User: The target is a Nudix hydrolase domain-containing protein from Cystobacterineae.

Target sequence: MKRWVDALARTGYRGAYTLARLYWLVRHPRTEGVFVGVWHAGRVLLLQNSYKHQLSMPGGGMDGGESPEQAGARELHEEVGLRVEASTLRPVFETVGTSENKDDHVRFLELDVDHEPTLTIDDREVTWAAFIDLDTALRLPVSPLVRAYLEHARSRR

Starting nanobody, numbered sequentially along the chain: EVQLQASGGGFVQPGGSLRLSCAASGSISSIYIVGWFRQAPGKEREFVSAIFIRREGSSYYADSVKGRFTISRDNSKNTVYLQMNSLRAEDTATYYCAPVDEASRGDDDDYWGQGTQVTVSS

Folding the sequences together gives this model.
Amino acid sequence: MKRWVDALARTGYRGAYTLARLYWLVRHPRTEGVFVGVWHAGRVLLLQNSYKHQLSMPGGGMDGGESPEQAGARELHEEVGLRVEASTLRPVFETVGTSENKDDHVRFLELDVDHEPTLTIDDREVTWAAFIDLDTALRLPVSPLVRAYLEHARSRR
Amino acid sequence: EVQLQASGGGFVQPGGSLRLSCAASGSISSIYIVGWFRQAPGKEREFVSAIFIRREGSSYYADSVKGRFTISRDNSKNTVYLQMNSLRAEDTATYYCAPVDEASRGDDDDYWGQGTQVTVSS
């Protein structure tokens, strides 16, 4: 019973996301977004959203009045159940690019953890999350924005 | 805990083909992404290919094997396959399969098991 509710929710997310992508293709709206690179022992936290084909990192849009760090902390909690202070997230990279047929101004924040945290996902919006070594992560189907971040991280870490 | 076991290696001439199997000790659907990795003597273990188990149409390849290797799965048999065509001497290695997230944690040789040897030589 729970699995049917989750499956229906995931289907609804896919439908809504497809329509949004079509809208973005036509309108090309500008958006503000944040992603958080969470690192443990040379591995980065990747996740699969139910409504996307490509792997991503924790993140999302910024709500009104939020700093990027506040949005990053909120998204970490919402998507993978991590509770962190916004002040512990370090801004390290930003880019302007096209993702999902829209123009994005995206900021990447970083957090290094000393122990691999226990993740809590809802199996509706986020269906999988795991820490993946950088070289493997670059070979997986990550989104173009995440790939750009991971290439930037490879040059620094 | 589900264990993965690679098999199907052998000796083959350049340009030949082999099919490797990765059999799970239980339900393979407990694993989200299964990966193939290989290690040649004196080299580090490298990514070859990966496939999503619980979703459609999601298979990925290292550039060095793209177009020559095909990963597939049969969930009813709890098995992932790697079809290797147009084999080259550079493909000579021990091949391993593992869940991608577990592979990212482990450098322990006991974790990787024995693997299956592929030798490409004239």

Reply: Every structure and outcome here reflects a computed view of the interface rather than a laboratory measurement.

User: The first design is R55W+G106P. The binder's R55, in CDR2, hydrogen-bonds to target Q48 and H53, while G106, in CDR3, has no lasting contact. Is the pair predicted to be deleterious to binding?

Reply: Yes, severely. The model finds no reliable pose, so there are no new contacts to read, and neither swap can be blamed individually. The starting design remains the reference.

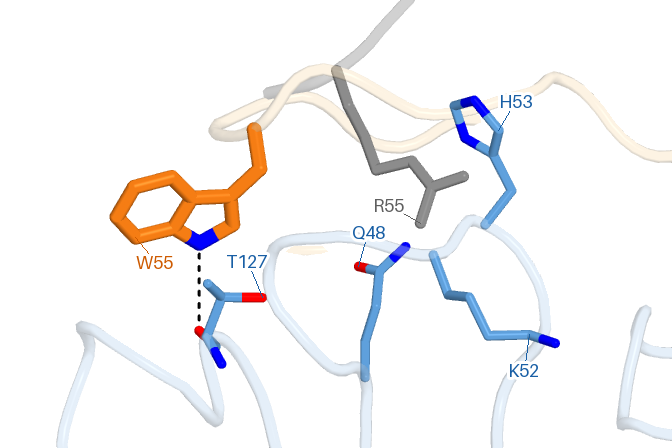
R55W with target Q48, K52, H53 and T127, showing the old side chain in gray, the new one in orange and target residues in blue. Throughout, dashed lines are the polar contacts of just the one model drawn; some don't hold up in repeat predictions, and the text doesn't count them.

User: Next is Y32N+F52M+R55W. In CDR1, Y32 rests on target Q48 and W128 and hydrogen-bonds to T127. In CDR2, F52 lies against target L55 and P141, and R55 bonds to Q48 and H53. Is this predicted to be neutral?

Reply: No, it is predicted to be beneficial, and all three swaps enter the reference. N32 hydrogen-bonds to target Q48 and still meets W128, M52 leans on target H53, and W55 covers target R14, K52 and H53. Tryptophan may suit this positively charged patch better than arginine, though the swaps share the credit.

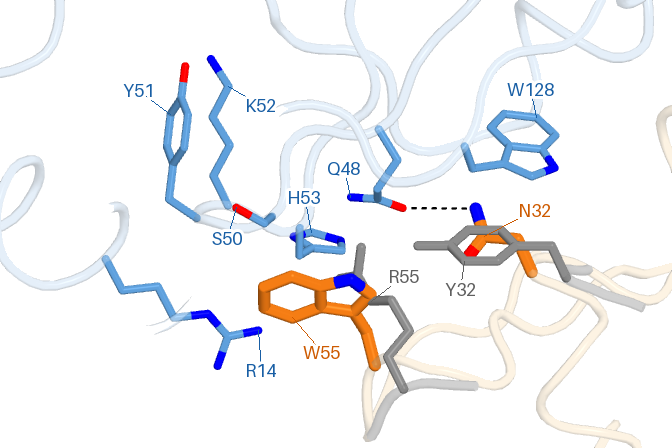
R55W and Y32N with target R14, Q48, K52, H53 and W128.

User: In S58A+V100E, CDR2's S58 only grazes target H53, and CDR3's V100 grazes target I132 and L140. Would you classify it as affinity-enhancing, affinity-reducing or neutral?

Reply: Strongly affinity-reducing in the prediction, with no dependable pose. A charge beside two hydrophobic target residues could be costly, but losing the serine may also matter.

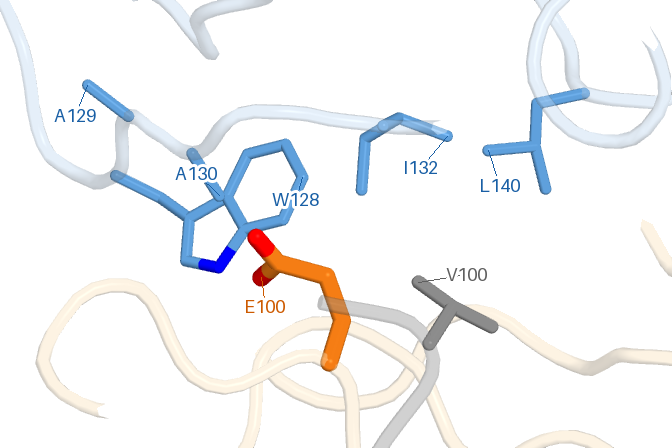
V100E laid onto the earlier design's pose, near target W128, A130, I132 and L140.

User: Take N32P+S104A. N32 contacts target Q48 and W128. S104, in CDR3, hydrogen-bonds to target D133, sits against I132 and reaches R43 through its own backbone. Would this be preferred over the reference?

Reply: No, the reference is predicted to bind far better, and the variant has no trustworthy placement. Both swaps remove hydrogen-bonding side chains, and proline also restricts the backbone, so either could be responsible.

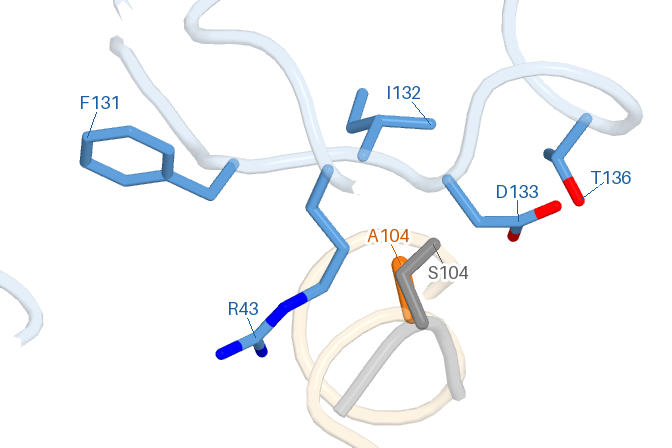
S104A with target R43, I132, D133 and T136.

User: In which direction does S104A alone push predicted binding, given the serine's bonds to target D133?

Reply: Sharply downward, again without a credible pose. Alanine removes the hydroxyl and offers nothing in its place, which suggests that this position needs a polar partner for the acidic patch around target D133.

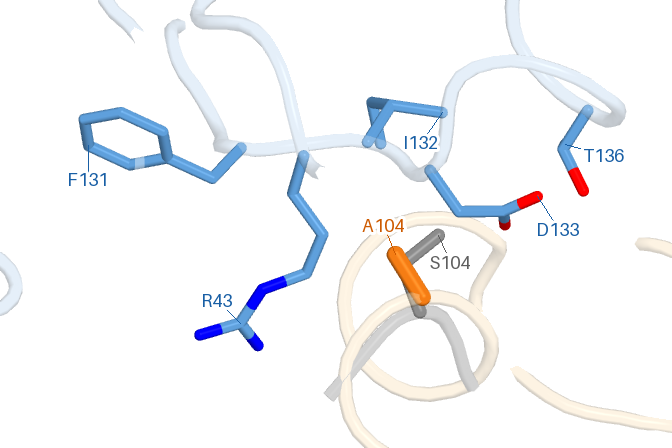
The single swap S104A with target R43, F131, I132 and D133.

User: Consider S58E+D101F. S58 brushes target H53, and D101, in CDR3, rests against target W128 and A130. Is this expected to be deleterious?

Reply: Yes, it is predicted to bind much worse, and no convincing complex forms. Phenylalanine trades a small acid for a bulky ring, while glutamate adds size and charge at 58. Their effects cannot be separated.

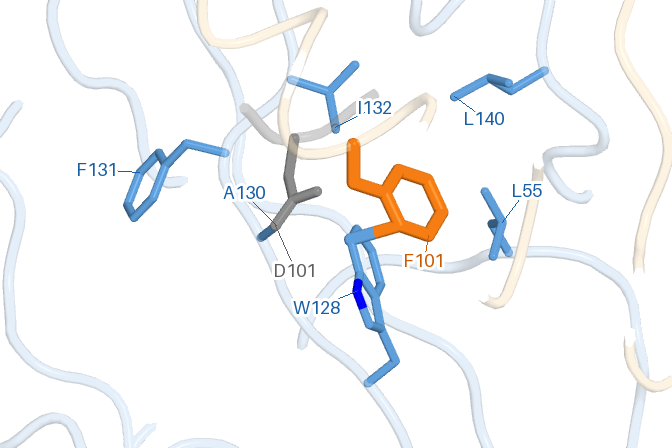
D101F with target W128, A130, I132 and L140.

User: D101E lengthens the aspartate lying against target W128 and A130. Is that neutral as far as predicted binding goes?

Reply: No, the prediction is beneficial, and E101 joins the reference. It keeps both contacts and adds a hydrogen bond to target W128. The extra methylene probably lets the carboxylate reach a partner that aspartate misses.

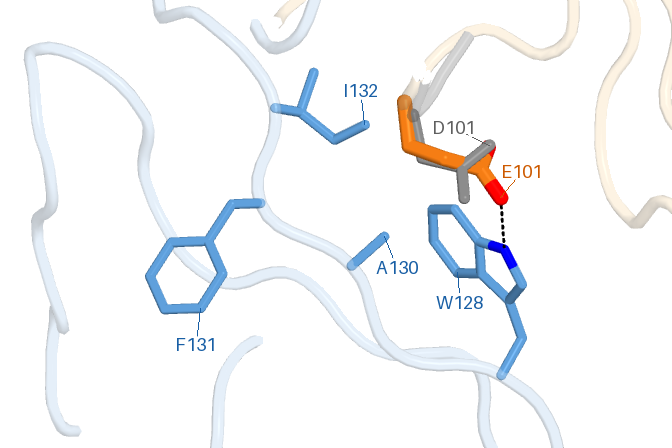
D101E with target W128, A130, F131 and I132.

User: Now W55L+E101G+R105K. In this reference, W55 lies on target Q48, Y51, K52 and H53, and E101 bonds to target W128. CDR3's R105 forms a salt bridge with target E116, near the like-charged R43. How would you classify it?

Reply: It is predicted to be heavily affinity-reducing, and the binder finds no settled position. Shrinking the ring, deleting the glutamate side chain and changing the basic group may weaken several anchors together.

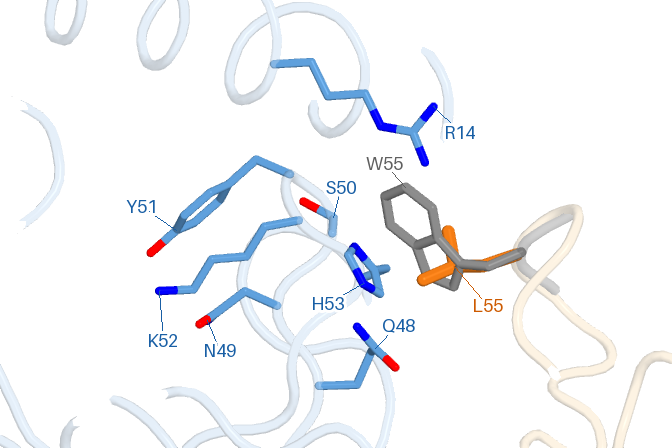
W55L laid onto the earlier design's pose, near target Q48, Y51, K52 and H53.

User: In A50E+E101I, CDR2's A50 just reaches target L140, and E101 contacts target W128 and A130. Would the predictions prefer this to the reference?

Reply: No, the reference is expected to bind much better. E50 forms a salt bridge with target R139 and I101 meets target I132, but the pose shifts. Binder F47 leaves target R139, I33 leaves L140, and W55 leaves K52. The new salt bridge apparently cannot make up for the disturbed interface.

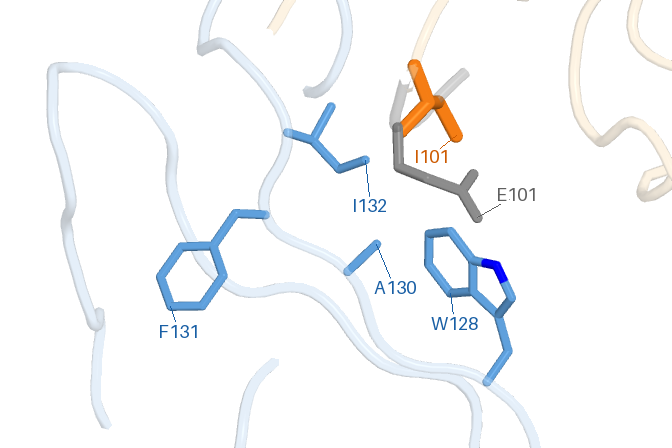
E101I with target W128, A130, F131 and I132.

User: S104K replaces the serine that sits against target R43, I132 and D133 and hydrogen-bonds to D133. Which way does predicted binding move?

Reply: It stays about where it is, so the reference is unchanged. K104 gives up the hydrogen bonds to target D133 but still lies against it, and forms a salt bridge with D135. Unlike alanine, lysine seems to replace what it removes.

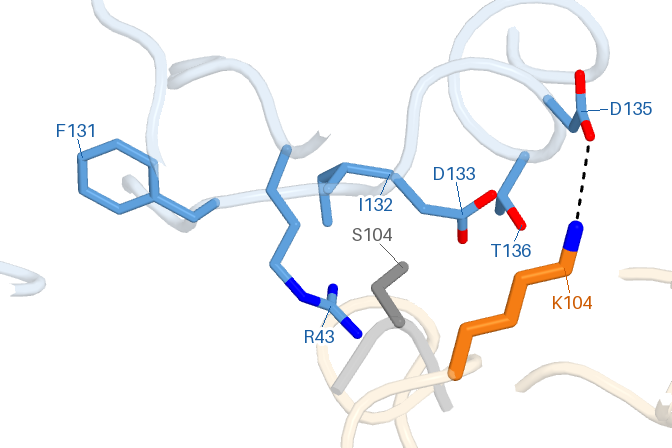
S104K with target R43, D133 and D135.

User: Next is R54N+E101H+R105K. CDR2's R54 skims target T127 and W128, E101 bonds to target W128, and R105 pairs with target E116. Is this predicted to be deleterious?

Reply: Yes, deleterious in the prediction. N54 has no persistent contact, H101 keeps only target A130, and K105 scarcely reaches target R43 and E116. Losing both the hydrogen bond and the salt bridge plausibly explains the decline.

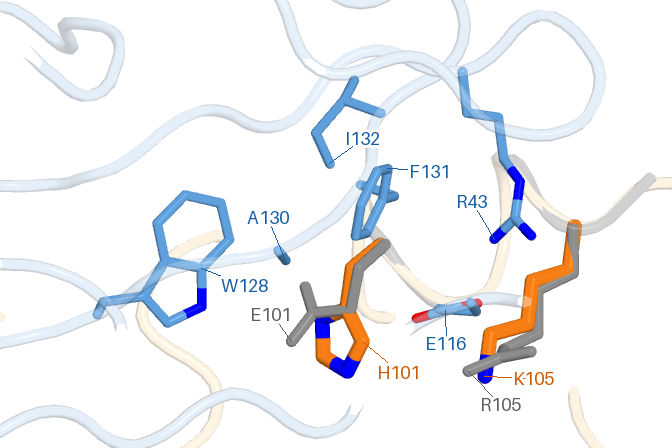
E101H and R105K with target R43, E116, W128 and A130.

User: A103Y puts a large ring at a CDR3 position with no stable target contact. Is it a neutral change?

Reply: Yes, it is predicted to be roughly neutral, and the reference keeps alanine. Y103 only brushes target D133 and T136, suggesting room for the ring but little for it to hold.

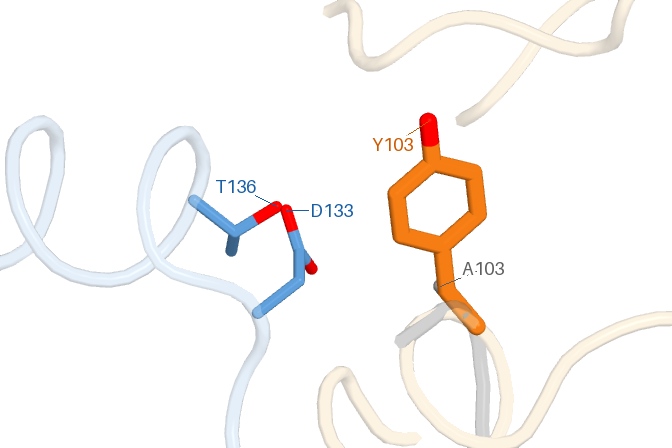
A103Y with target D133 and T136.

User: W55T replaces the ring spanning target Q48, Y51, K52 and H53. Is its predicted effect affinity-enhancing, affinity-reducing or neutral?

Reply: Affinity-reducing, by the prediction. T55 retains only a faint contact with target H53. Threonine is probably too short to cover this loop, and as a lone swap it supports the value of tryptophan's broad surface.

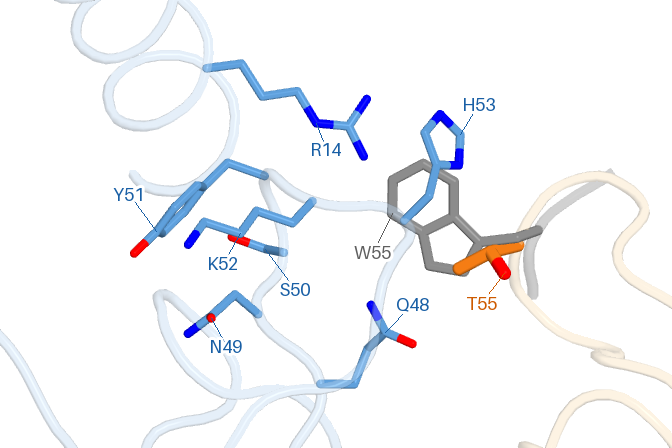
W55T with target Q48, Y51, K52 and H53.

User: In M52L+W55R, the binder's M52 lightly touches target Q48, H53 and P141, while W55 covers the target loop around K52. Would this be preferred?

Reply: No, the reference is predicted to bind far better. L52 makes only glancing contacts. R55 hydrogen-bonds to the backbone of target S50 and K52 but sits near the positive R14. Binder E101 also loses its packing on target W128, and S104 loses a bond to D133. Charge repulsion may contribute, although the leucine could matter too.

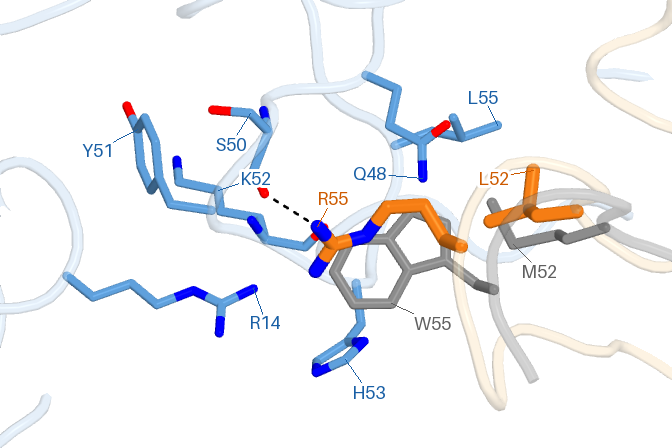
W55R and M52L with target R14, Q48, S50, K52 and H53.

User: Now S104K+G106P. S104 hydrogen-bonds to target D133, and G106 has no regular partner. In which direction does this push predicted binding?

Reply: Upward, and both swaps enter the reference. K104 forms salt bridges with target D133 and D135, and P106 edges up to target H40, A41 and R43. Binder E101 stops packing on target W128 but gains a backbone bond to R43. Since S104K alone is neutral, proline appears to help here, perhaps by stiffening CDR3. Its presence in the first design suggests that context matters.

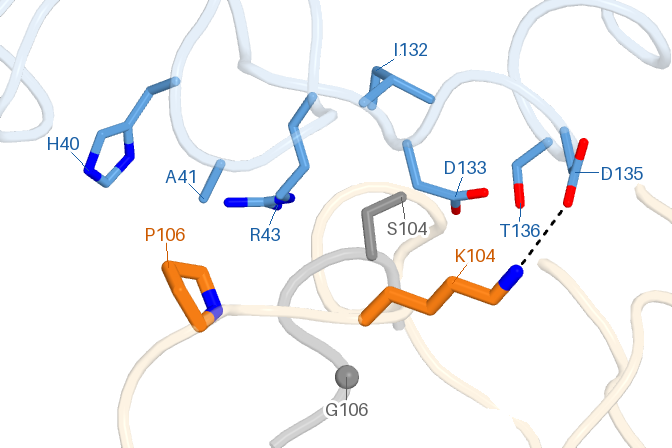
S104K and G106P with target H40, A41, R43, D133 and D135.

User: In K104T+R105N, K104 pairs with target D133 and D135, and R105 lies against target R43 despite their shared charge. Is this expected to be deleterious?

Reply: Yes, predicted binding falls. T104 rests on target D133 and T136 without salt bridges, and N105 hardly reaches target R43. Relieving the like-charge contact seems not to repay the lost pairing and packing.

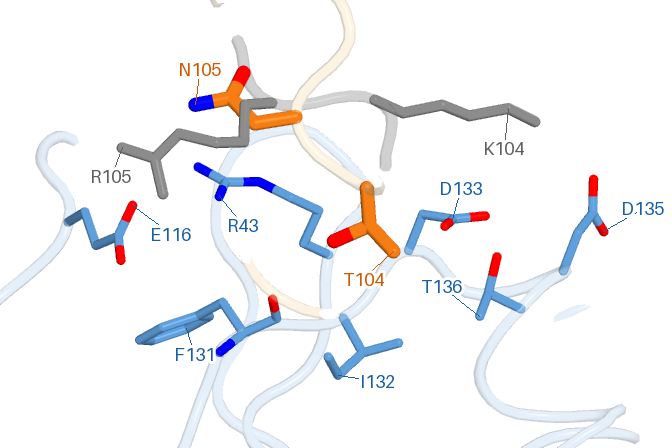
K104T and R105N with target R43, E116, D133, D135 and T136.

User: In A103Y+D108N, A103 now grazes target R43, D133 and T136, while CDR3's D108 has no consistent contact. Is this predicted to be neutral?

Reply: No, it is predicted to be beneficial, and both swaps are kept. Y103 packs against target D133, while N108 stays clear of the target. Binder S58 gains a hydrogen bond to target H53, though K104 loses its bridge to D135. A103Y is neutral on the earlier reference, so the altered loop, the removed charge or both may matter. The contacts do not settle which.

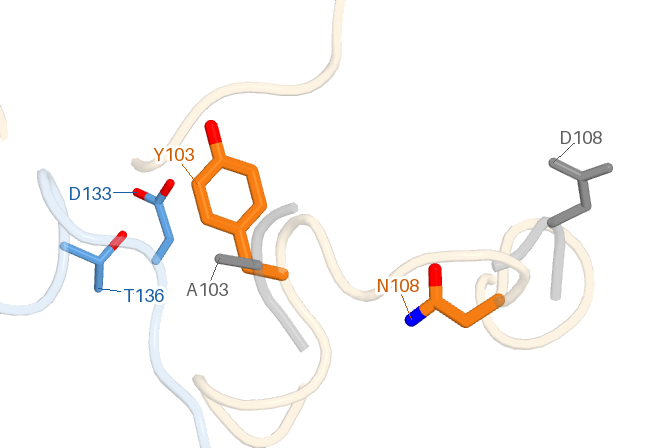
A103Y and D108N with target D133 and T136.

User: Which design is best overall?

Reply: This last one, carrying Y32N+F52M+R55W+D101E+A103Y+S104K+G106P+D108N. It is predicted to bind far better than the start, with a confidently modelled interface.

Final sequence: EVQLQASGGGFVQPGGSLRLSCAASGSISSINIVGWFRQAPGKEREFVSAIMIRWEGSSYYADSVKGRFTISRDNSKNTVYLQMNSLRAEDTATYYCAPVEEYKRPDNDDYWGQGTQVTVSS

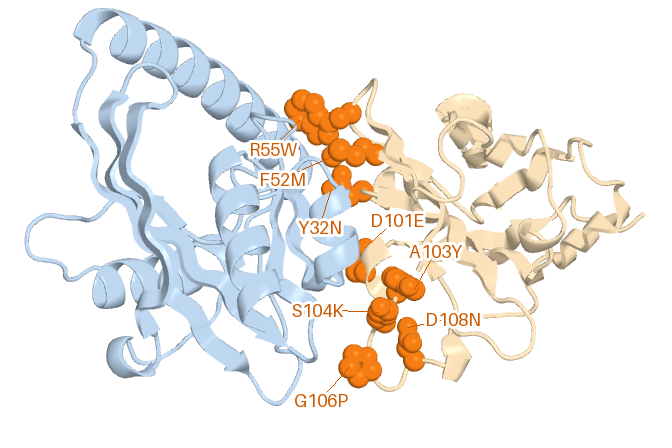
The whole final complex, with the target pale blue, the binder pale orange and side chains that differ from the start as orange spheres.

User: What does this target want from a binder?

Reply: The predictions favor a broad aromatic at binder position 55, covering target Q48, K52 and H53, and glutamate at 101, beside target W128 and A130. At 104 they favor a side chain that bonds to the acidic patch at target D133, either serine or lysine, with lysine doing best alongside P106. Those positions have the clearest support.

Favored in combination are N32 bonding to target Q48, M52 against target H53 and P141, Y103 on target D133, and N108. The binder's R105 pairs with target E116, and every design replacing it fares worse, though always with other swaps. Framework F47 and Y60 supply aromatic packing around target R139.

The predictions argue against alanine at 104 and a small residue at 55. Less certainly, because the swaps come in groups, they disfavor returning arginine to 55, putting acids at 50 or 100 near target L140, and replacing the acid at 101 with an uncharged residue.